Designing a minibinder for a peptide-methionine (R)-S-oxide reductase

Target sequence: MWPSQLLLLITLFNMNILRLAAKKEPLTPVLQKAKMSCQDDGSCPKKIDKAELKKHLTPLQYRVTQEKGTESAFSGKYVKVTDEGVFNCIVCNSTLFSSESKFDSKSGWPSFSDVYERGRVALIDDYSHGMHRLEVKCKKCNAHLGHLFDDGPLPTKLRYCVNSASLDFKKWTTV

Starting binder sequence: MTELEKELFKLLLEPQRYKVKRIQRLLKYYGPEGVEEYLNSKRSPASPETKKFMRLIFKLIMEQ

This is the structural model for those sequences.
Amino acid sequence: MWPSQLLLLITLFNMNILRLAAKKEPLTPVLQKAKMSCQDDGSCPKKIDKAELKKHLTPLQYRVTQEKGTESAFSGKYVKVTDEGVFNCIVCNSTLFSSESKFDSKSGWPSFSDVYERGRVALIDDYSHGMHRLEVKCKKCNAHLGHLFDDGPLPTKLRYCVNSASLDFKKWTTV
Amino acid sequence: MTELEKELFKLLLEPQRYKVKRIQRLLKYYGPEGVEEYLNSKRSPASPETKKFMRLIFKLIMEQ
Repeated sequence: MWPSQLLLLITLFNMNILRLAAKKEPLTPVLQKAKMSCQDDGSCPKKIDKAELKKHLTPLQYRVTQEKGTESAFSGKYVKVTDEGVFNCIVCNSTLFSSESKFDSKSGWPSFSDVYERGRVALIDDYSHGMHRLEVKCKKCNAHLGHLFDDGPLPTKLRYCVNSASLDFKKWTTV
Repeated sequence: MTELEKELFKLLLEPQRYKVKRIQRLLKYYGPEGVEEYLNSKRSPASPETKKFMRLIFKLIMEQ
């Protein structure tokens, strides 16, 4: 076995060990309740042709929504937005979050304490990087949005930590 | 809400109608104490005017 092939195999084995360890870590009660509340209504997400998405999404938007990428902290255009409105999925235009739930988490990503309405997102177990997290996806088109944490403000205690590149902000008129 | 209040709700613009729905949702899932926690949060970017409107709506709902 060549040295570079051995290193690759050792790396892949170590990644599997971390994933198995993460599966033994239970979700906190707050996150478990959020996952159970996010009911599956039996609908299937729309499949969207990835070639068409590459034509209409920036490389960053595609990497985030289709390849589970994360934008750099503080780089997203909605991190500091305080205008009133709604945040739609950049892929399918489903309304996901509202400004009334947005808060400054000081994390470097847009953060929301709640969804726009029940059934707008799906919550999926994520065991990558030796952690048990909840991935947040658009329920309608399955685009990756970010992750859910339990360090948010009362009353929800939830933090939807979402990439700006997965969102399209629609400002409300205040007149 | 009374019938008069329901008719006035229909006349609100979309942003204000959603703020009413937000209070109703918070009340349903987190109770009156949860609504107070939301309205008193210093972590929210909601304007003082928005919070004042939402407090009025909360008061009207609770008086039913």

The target is a peptide-methionine (R)-S-oxide reductase from Lophotrochozoa, and the binder is a 64-residue helical miniprotein. Every structure and outcome here is computed, and none comes from measurement.

The site consists mostly of loops. The binder's second helix runs past target W172 and Y116, the acidic E84, E100 and D114, and the basic R118. Its third helix and the following loop face target F103 and the stretch from P153 to T156. Substitutions are always made in the working design, meaning the best binder so far, which is initially the starting sequence.

Problem: What does R22→E do in the second helix?

Solution: It is predicted to weaken binding. Binder R22 forms a salt bridge with target D114 and hydrogen bonds with target S98, S101 and the V115 backbone. The variant cannot be placed reliably, but glutamate would probably repel D114, and it cannot donate those hydrogen bonds.

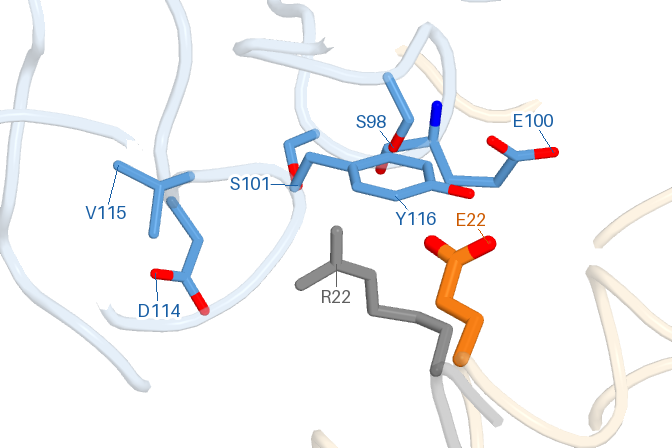
R22→E laid onto the earlier pose near target S98, S101, D114 and V115, with the old side chain gray, the new one orange and target residues blue. Here and below, any dashes link polar atoms that lie close in one sampled model; the text counts only contacts that most of the models share.

Problem: How does Y18→W, one helical turn earlier, fare?

Solution: Predicted affinity decreases. Binder Y18 rests against target S98, Y116 and W172 and hydrogen bonds to the Y116 backbone. With tryptophan, the arrangement of the complex is uncertain. The larger ring may fit this space poorly.

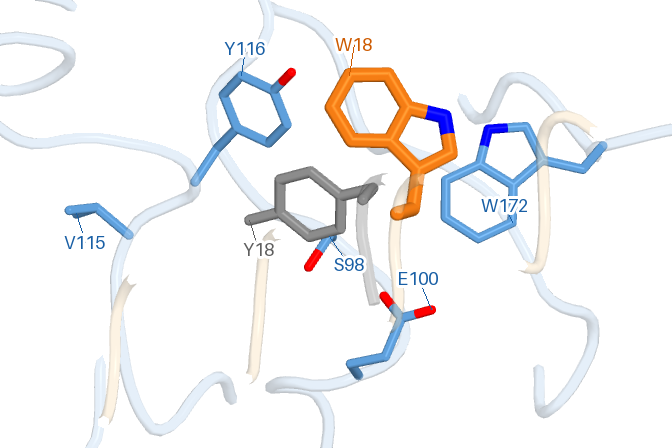
Y18→W beside target S98, Y116 and W172.

Problem: What follows from R22→S/Y38→R?

Solution: This design is less likely to bind, by the model, and has no dependable placement. Serine is probably too short for the polar contacts of binder R22, while the third helix gives up the tyrosine that hydrogen bonds to the target E100 backbone. Either change could be responsible.

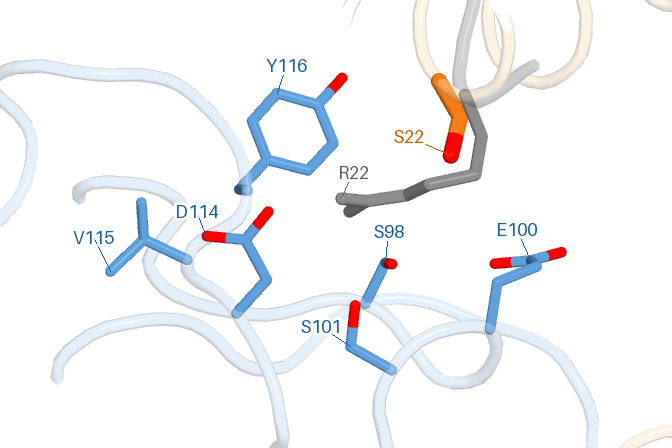
R22→S laid onto the earlier pose near target S98, S101 and D114.

Problem: What happens with Y18→F, which removes only a hydroxyl?

Solution: The variant is expected to be a weaker binder. Phenylalanine cannot make tyrosine's hydrogen bond to the target Y116 backbone, so a ring alone seems insufficient here. That remains an inference, because the new contacts are unresolved.

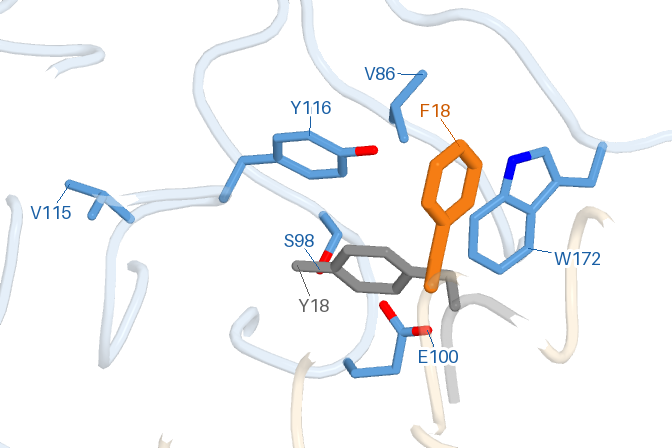
Y18→F among target S98, E100, Y116 and W172.

Problem: Does E37→D in the third helix change the prediction?

Solution: It is predicted to be neutral, and the working design stays. Glutamate lies against target L154, while aspartate touches both L154 and P155. A backbone hydrogen bond between binder R43 and target D104 disappears without evident net cost.

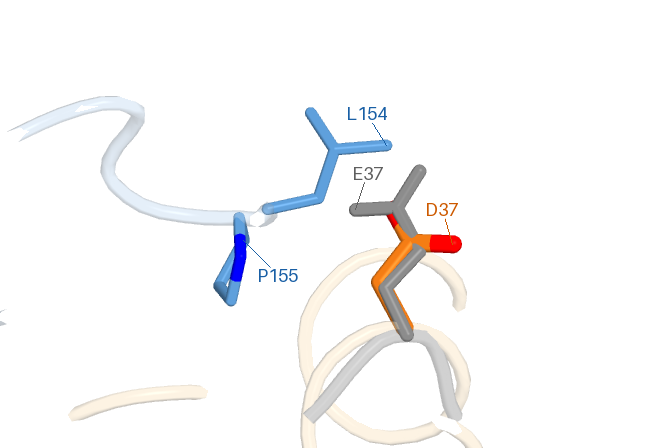
E37→D next to target L154 and P155.

Problem: What is the effect of Y30→P/S47→K?

Solution: The pair is predicted to be deleterious, and no clear binding geometry emerges. Binder Y30 sits against target P155 and T156, whereas binder S47, in a loop, only grazes target E84. Proline removes the aromatic ring and may distort the end of the second helix, though its effect cannot be separated from the lysine's.

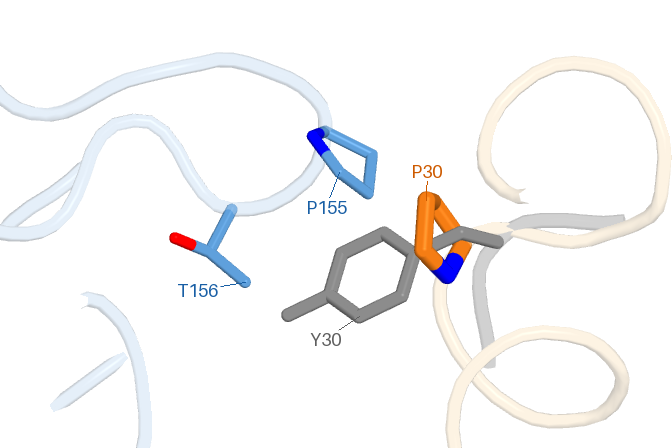
Y30→P laid onto the earlier pose by target P155 and T156.

Problem: How does the design respond to G34→W in the third helix?

Solution: Predicted affinity falls. Binder G34 makes only glancing contact with target P155. The variant's position is unsettled, but a plausible reading is that tryptophan finds too little room where the helix passes this loop.

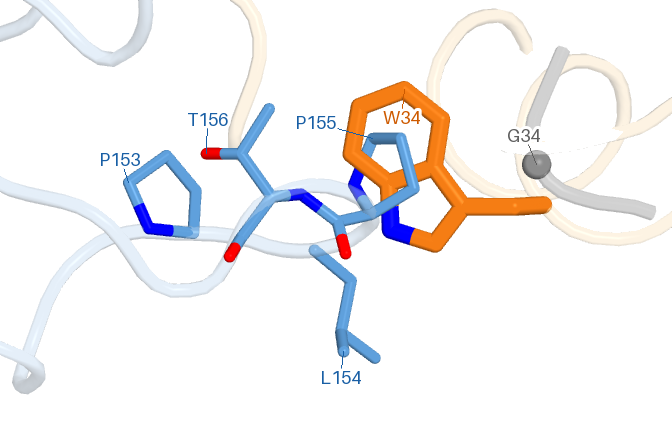
G34→W laid onto the earlier pose beside target P153 to T156.

Problem: What does Y30→K do on its own?

Solution: It is predicted to weaken binding, leaving no trustworthy model of the complex. Aromatic rings often stack well on proline, and a flexible, charged lysine probably cannot replace tyrosine against target P155 and T156.

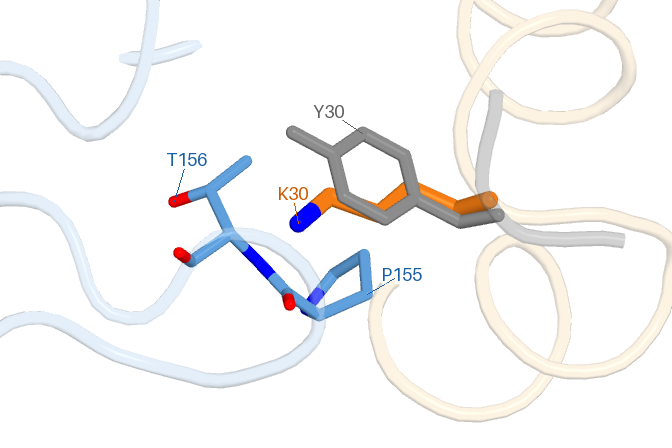
Y30→K laid onto the earlier pose near target P155 and T156.

Problem: What comes of E37→A?

Solution: Predicted affinity is about the same, so alanine is not kept. It still touches target L154, suggesting that this contact needs no acid. Binder R25 gains a hydrogen bond to the target V115 backbone, while binder R43 loses its bond to target D104.

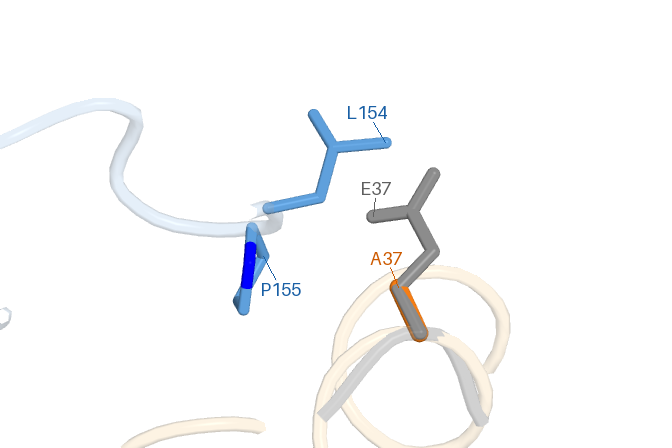
E37→A facing target L154 and P155.

Problem: And what of E37→Q, which swaps the acid for an amide?

Solution: This too is predicted to be neutral, and E37 remains. Glutamine keeps the contact with target L154 and adds P155, while the bond from binder R43 to target D104 again goes. The position appears tolerant of modest changes.

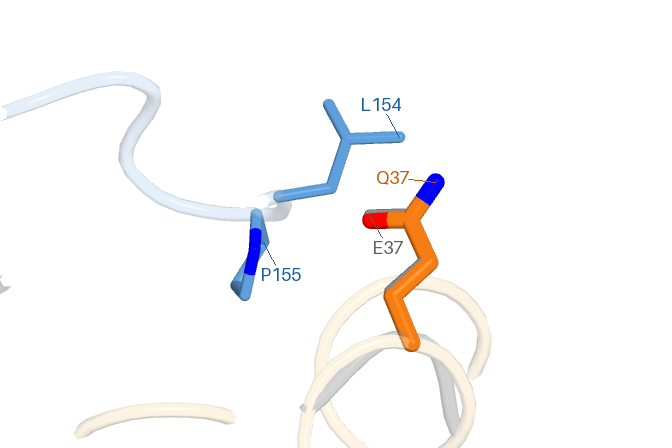
E37→Q alongside target L154 and P155.

Problem: How does L26→K in the second helix compare with the working design?

Solution: By the model, it is less likely to bind. Binder L26 only brushes target P155, and the variant has no reliable fit, so the contacts explain little. A charge may be unwelcome in this partly nonpolar spot.

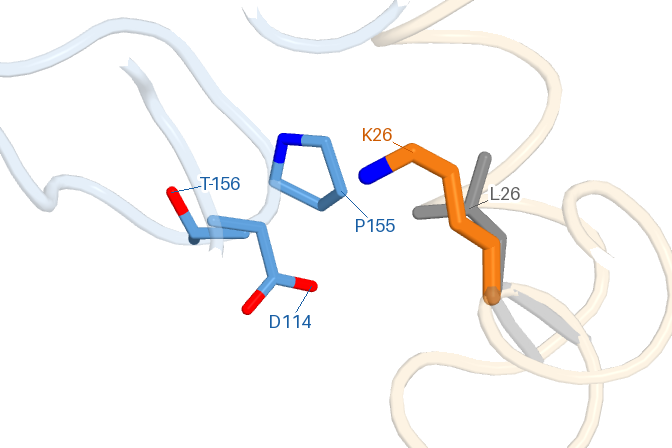
L26→K laid onto the earlier pose near target D114, P155 and T156.

Problem: What does R25→Y do in the same helix?

Solution: Predicted affinity increases greatly, and this becomes the working design. Arginine forms a salt bridge with target D114 but sits close to the positive target R118. Tyrosine lies against both and hydrogen bonds to both, so it probably relieves repulsion while improving the fit. Elsewhere, binder K19 gains a salt bridge with target E100, and binder R43 trades its hydrogen bond to target D104 for one to the target D151 backbone.

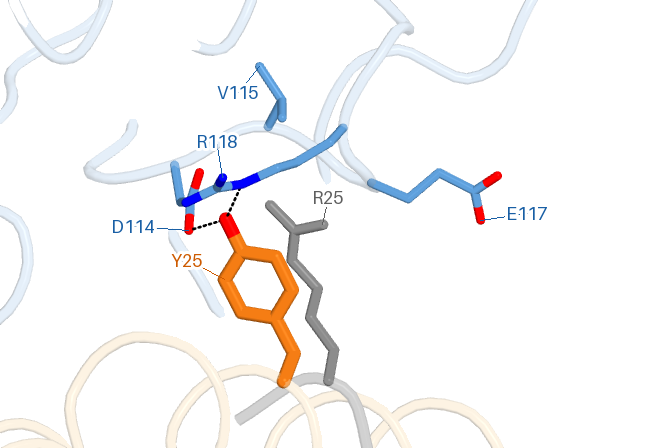
R25→Y with target D114 and R118.

Problem: With Y25 in the binder, what is the effect of Y30→S?

Solution: The variant is expected to be a much weaker binder, and its docking is uncertain. Serine keeps a hydroxyl but lacks the ring that covers target P155 and T156. Together with the lysine result, this suggests that the ring's broad surface is what matters.

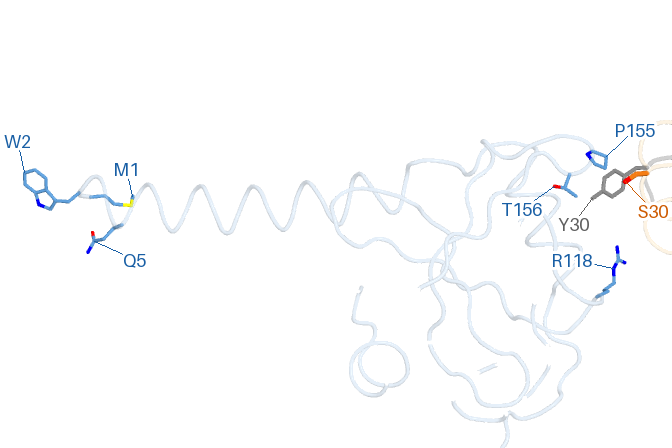
Y30→S with target R118, P155 and T156.

Problem: How does E14→M/G31→V fare?

Solution: It is predicted to be strongly deleterious, with no credible placement. Binder E14 lightly touches target Y116 and W172, and binder G31 has no consistent target contact, so the interface offers little explanation. Valine might strain the turn after the second helix, but neither substitution is tested alone.

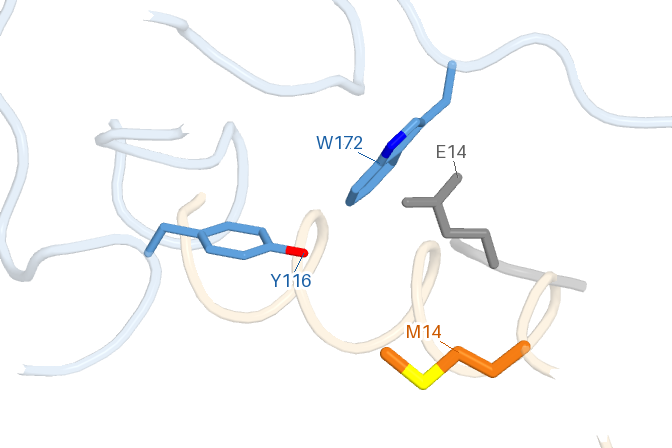
E14→M laid onto the earlier pose near target Y116 and W172.

Problem: What happens with L26→F/E37→K?

Solution: Predicted affinity decreases. Phenylalanine settles against target P155, which leucine only skims, while lysine keeps glutamate's contact with target L154 but loses P155. Binder P45 gains contact with target T82, and binder K19 loses its salt bridge to target E100. That loss may contribute, though it cannot be assigned to either substitution.

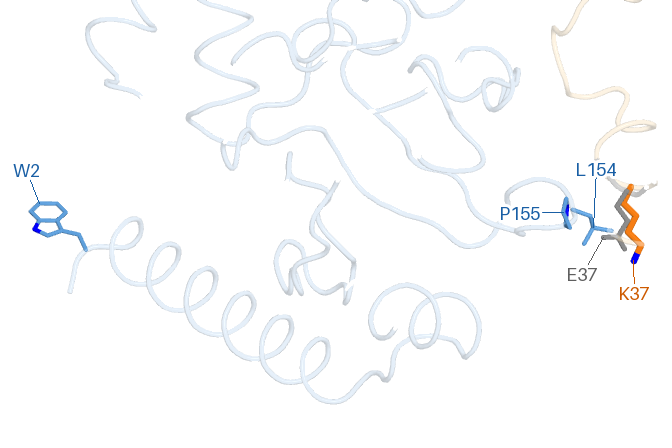
E37→K near target L154 and P155.

Problem: What does S44→F do in the loop after the third helix?

Solution: It is predicted to strengthen binding and joins Y25 in the working design. Serine makes no lasting target contact, whereas phenylalanine nestles among target S101, F103, S113 and P153. Burying this partly nonpolar patch probably outweighs the losses nearby. Binder R43 gives up its hydrogen bond to target D151, and binder P45 shifts from target K102 and F103 to T82.

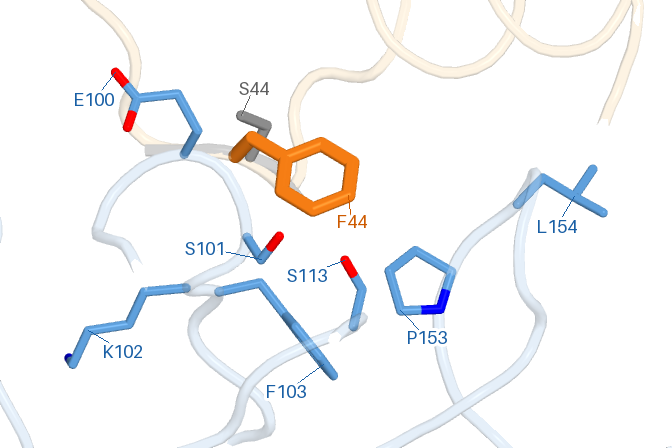
S44→F among target S101, F103, S113 and P153.

Problem: What follows from F9→L/Y18→S?

Solution: This design is expected to be a stronger binder, and both substitutions are carried forward. Binder position 9, in the first helix, has no regular target contact before or after. Serine at 18 gives up tyrosine's contacts with target S98 and Y116, still touches W172, and hydrogen bonds to target E100.

Binder E14 now rests on target W172. Binder R22 loses its packing against target D114 but gains contact with E100 and a hydrogen bond to the Y116 backbone. A small polar residue may let the helix settle in a way that phenylalanine and tryptophan do not. However, those were tried in an earlier background, and a contribution from L9 cannot be excluded.

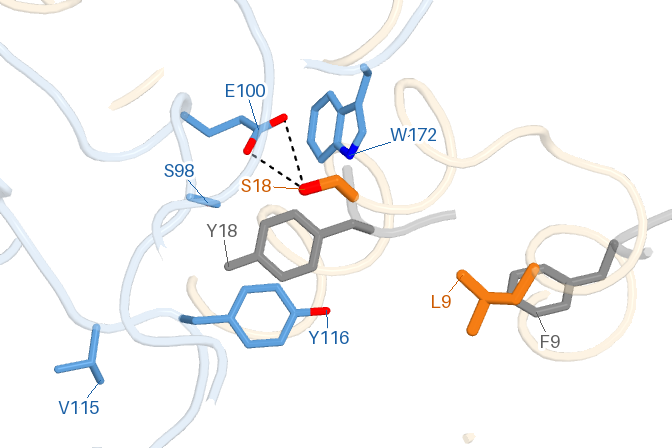
F9→L/Y18→S, shown with target S98, E100, Y116 and W172.

Problem: What if two binder residues trade places, as in R22→Y/Y25→R?

Solution: Predicted affinity drops sharply. Tyrosine at 22 still touches target E100 but loses arginine's hydrogen bonds to the target V115 and Y116 backbones. Arginine at 25 restores the salt bridge with target D114 at the expense of tyrosine's packing and hydrogen bonds with D114 and R118. Earlier designs suggest that both changes hurt, in unknown proportions.

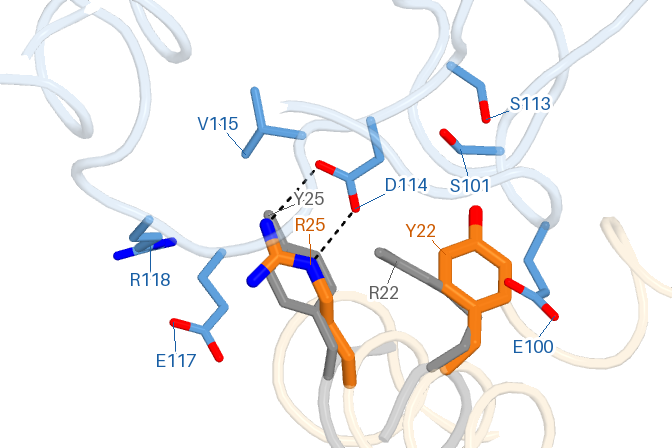
R22→Y/Y25→R near target E100, D114, V115 and R118.

Problem: How does K19→A in the second helix affect the design?

Solution: It is predicted to weaken binding. Lysine forms salt bridges with target E84 and E100, whereas alanine scarcely reaches E100, and binder R22 also loses contact there. Binder S47 gains hydrogen bonds to target E84 and binder M54 meets target E100, but these apparently cannot replace a positive charge between the acids.

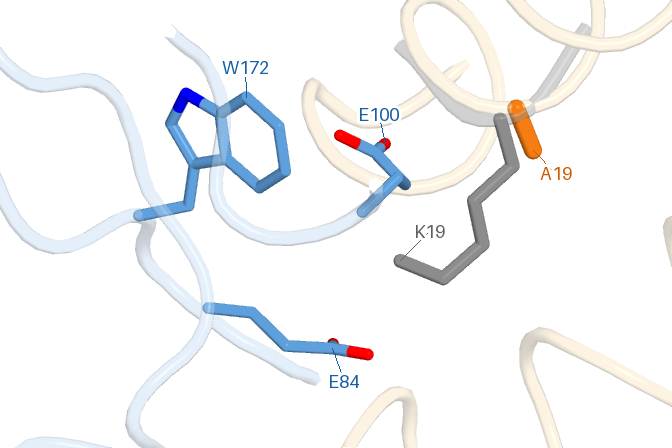
K19→A beside target E84 and E100.

The best design overall carries F9→L/Y18→S/R25→Y/S44→F. It is expected to be a much stronger binder than the start, and its interface is modelled with confidence.

Final binder sequence: MTELEKELLKLLLEPQRSKVKRIQYLLKYYGPEGVEEYLNSKRFPASPETKKFMRLIFKLIMEQ

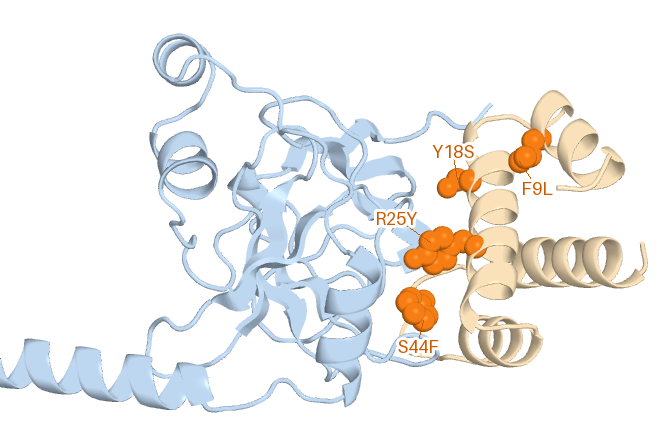
The whole final complex, with the target pale blue, the binder pale orange and side chains that differ from the start as orange spheres.

The predictions favor a binder whose second helix matches the target's mixed charges. That means lysine at 19 between target E84 and E100, arginine at 22 to reach the target V115 and Y116 backbones, and an uncharged, hydrogen-bonding tyrosine at 25 against target D114 and R118. They also favor aromatic rings at two other binder positions: tyrosine at 30 on target P155 and T156, and phenylalanine at 44 by target F103 and P153. Serine at binder 18 is favored in company with leucine at 9, and binder 37 accepts glutamate, aspartate, glutamine or alanine about equally.

In the binder, the predictions argue against removing the basic side chains at 19 and 22, placing arginine at 25 beside target R118, or losing the ring at 30. They also disfavor phenylalanine or tryptophan at 18, lysine at 26 and tryptophan in place of the glycine at 34.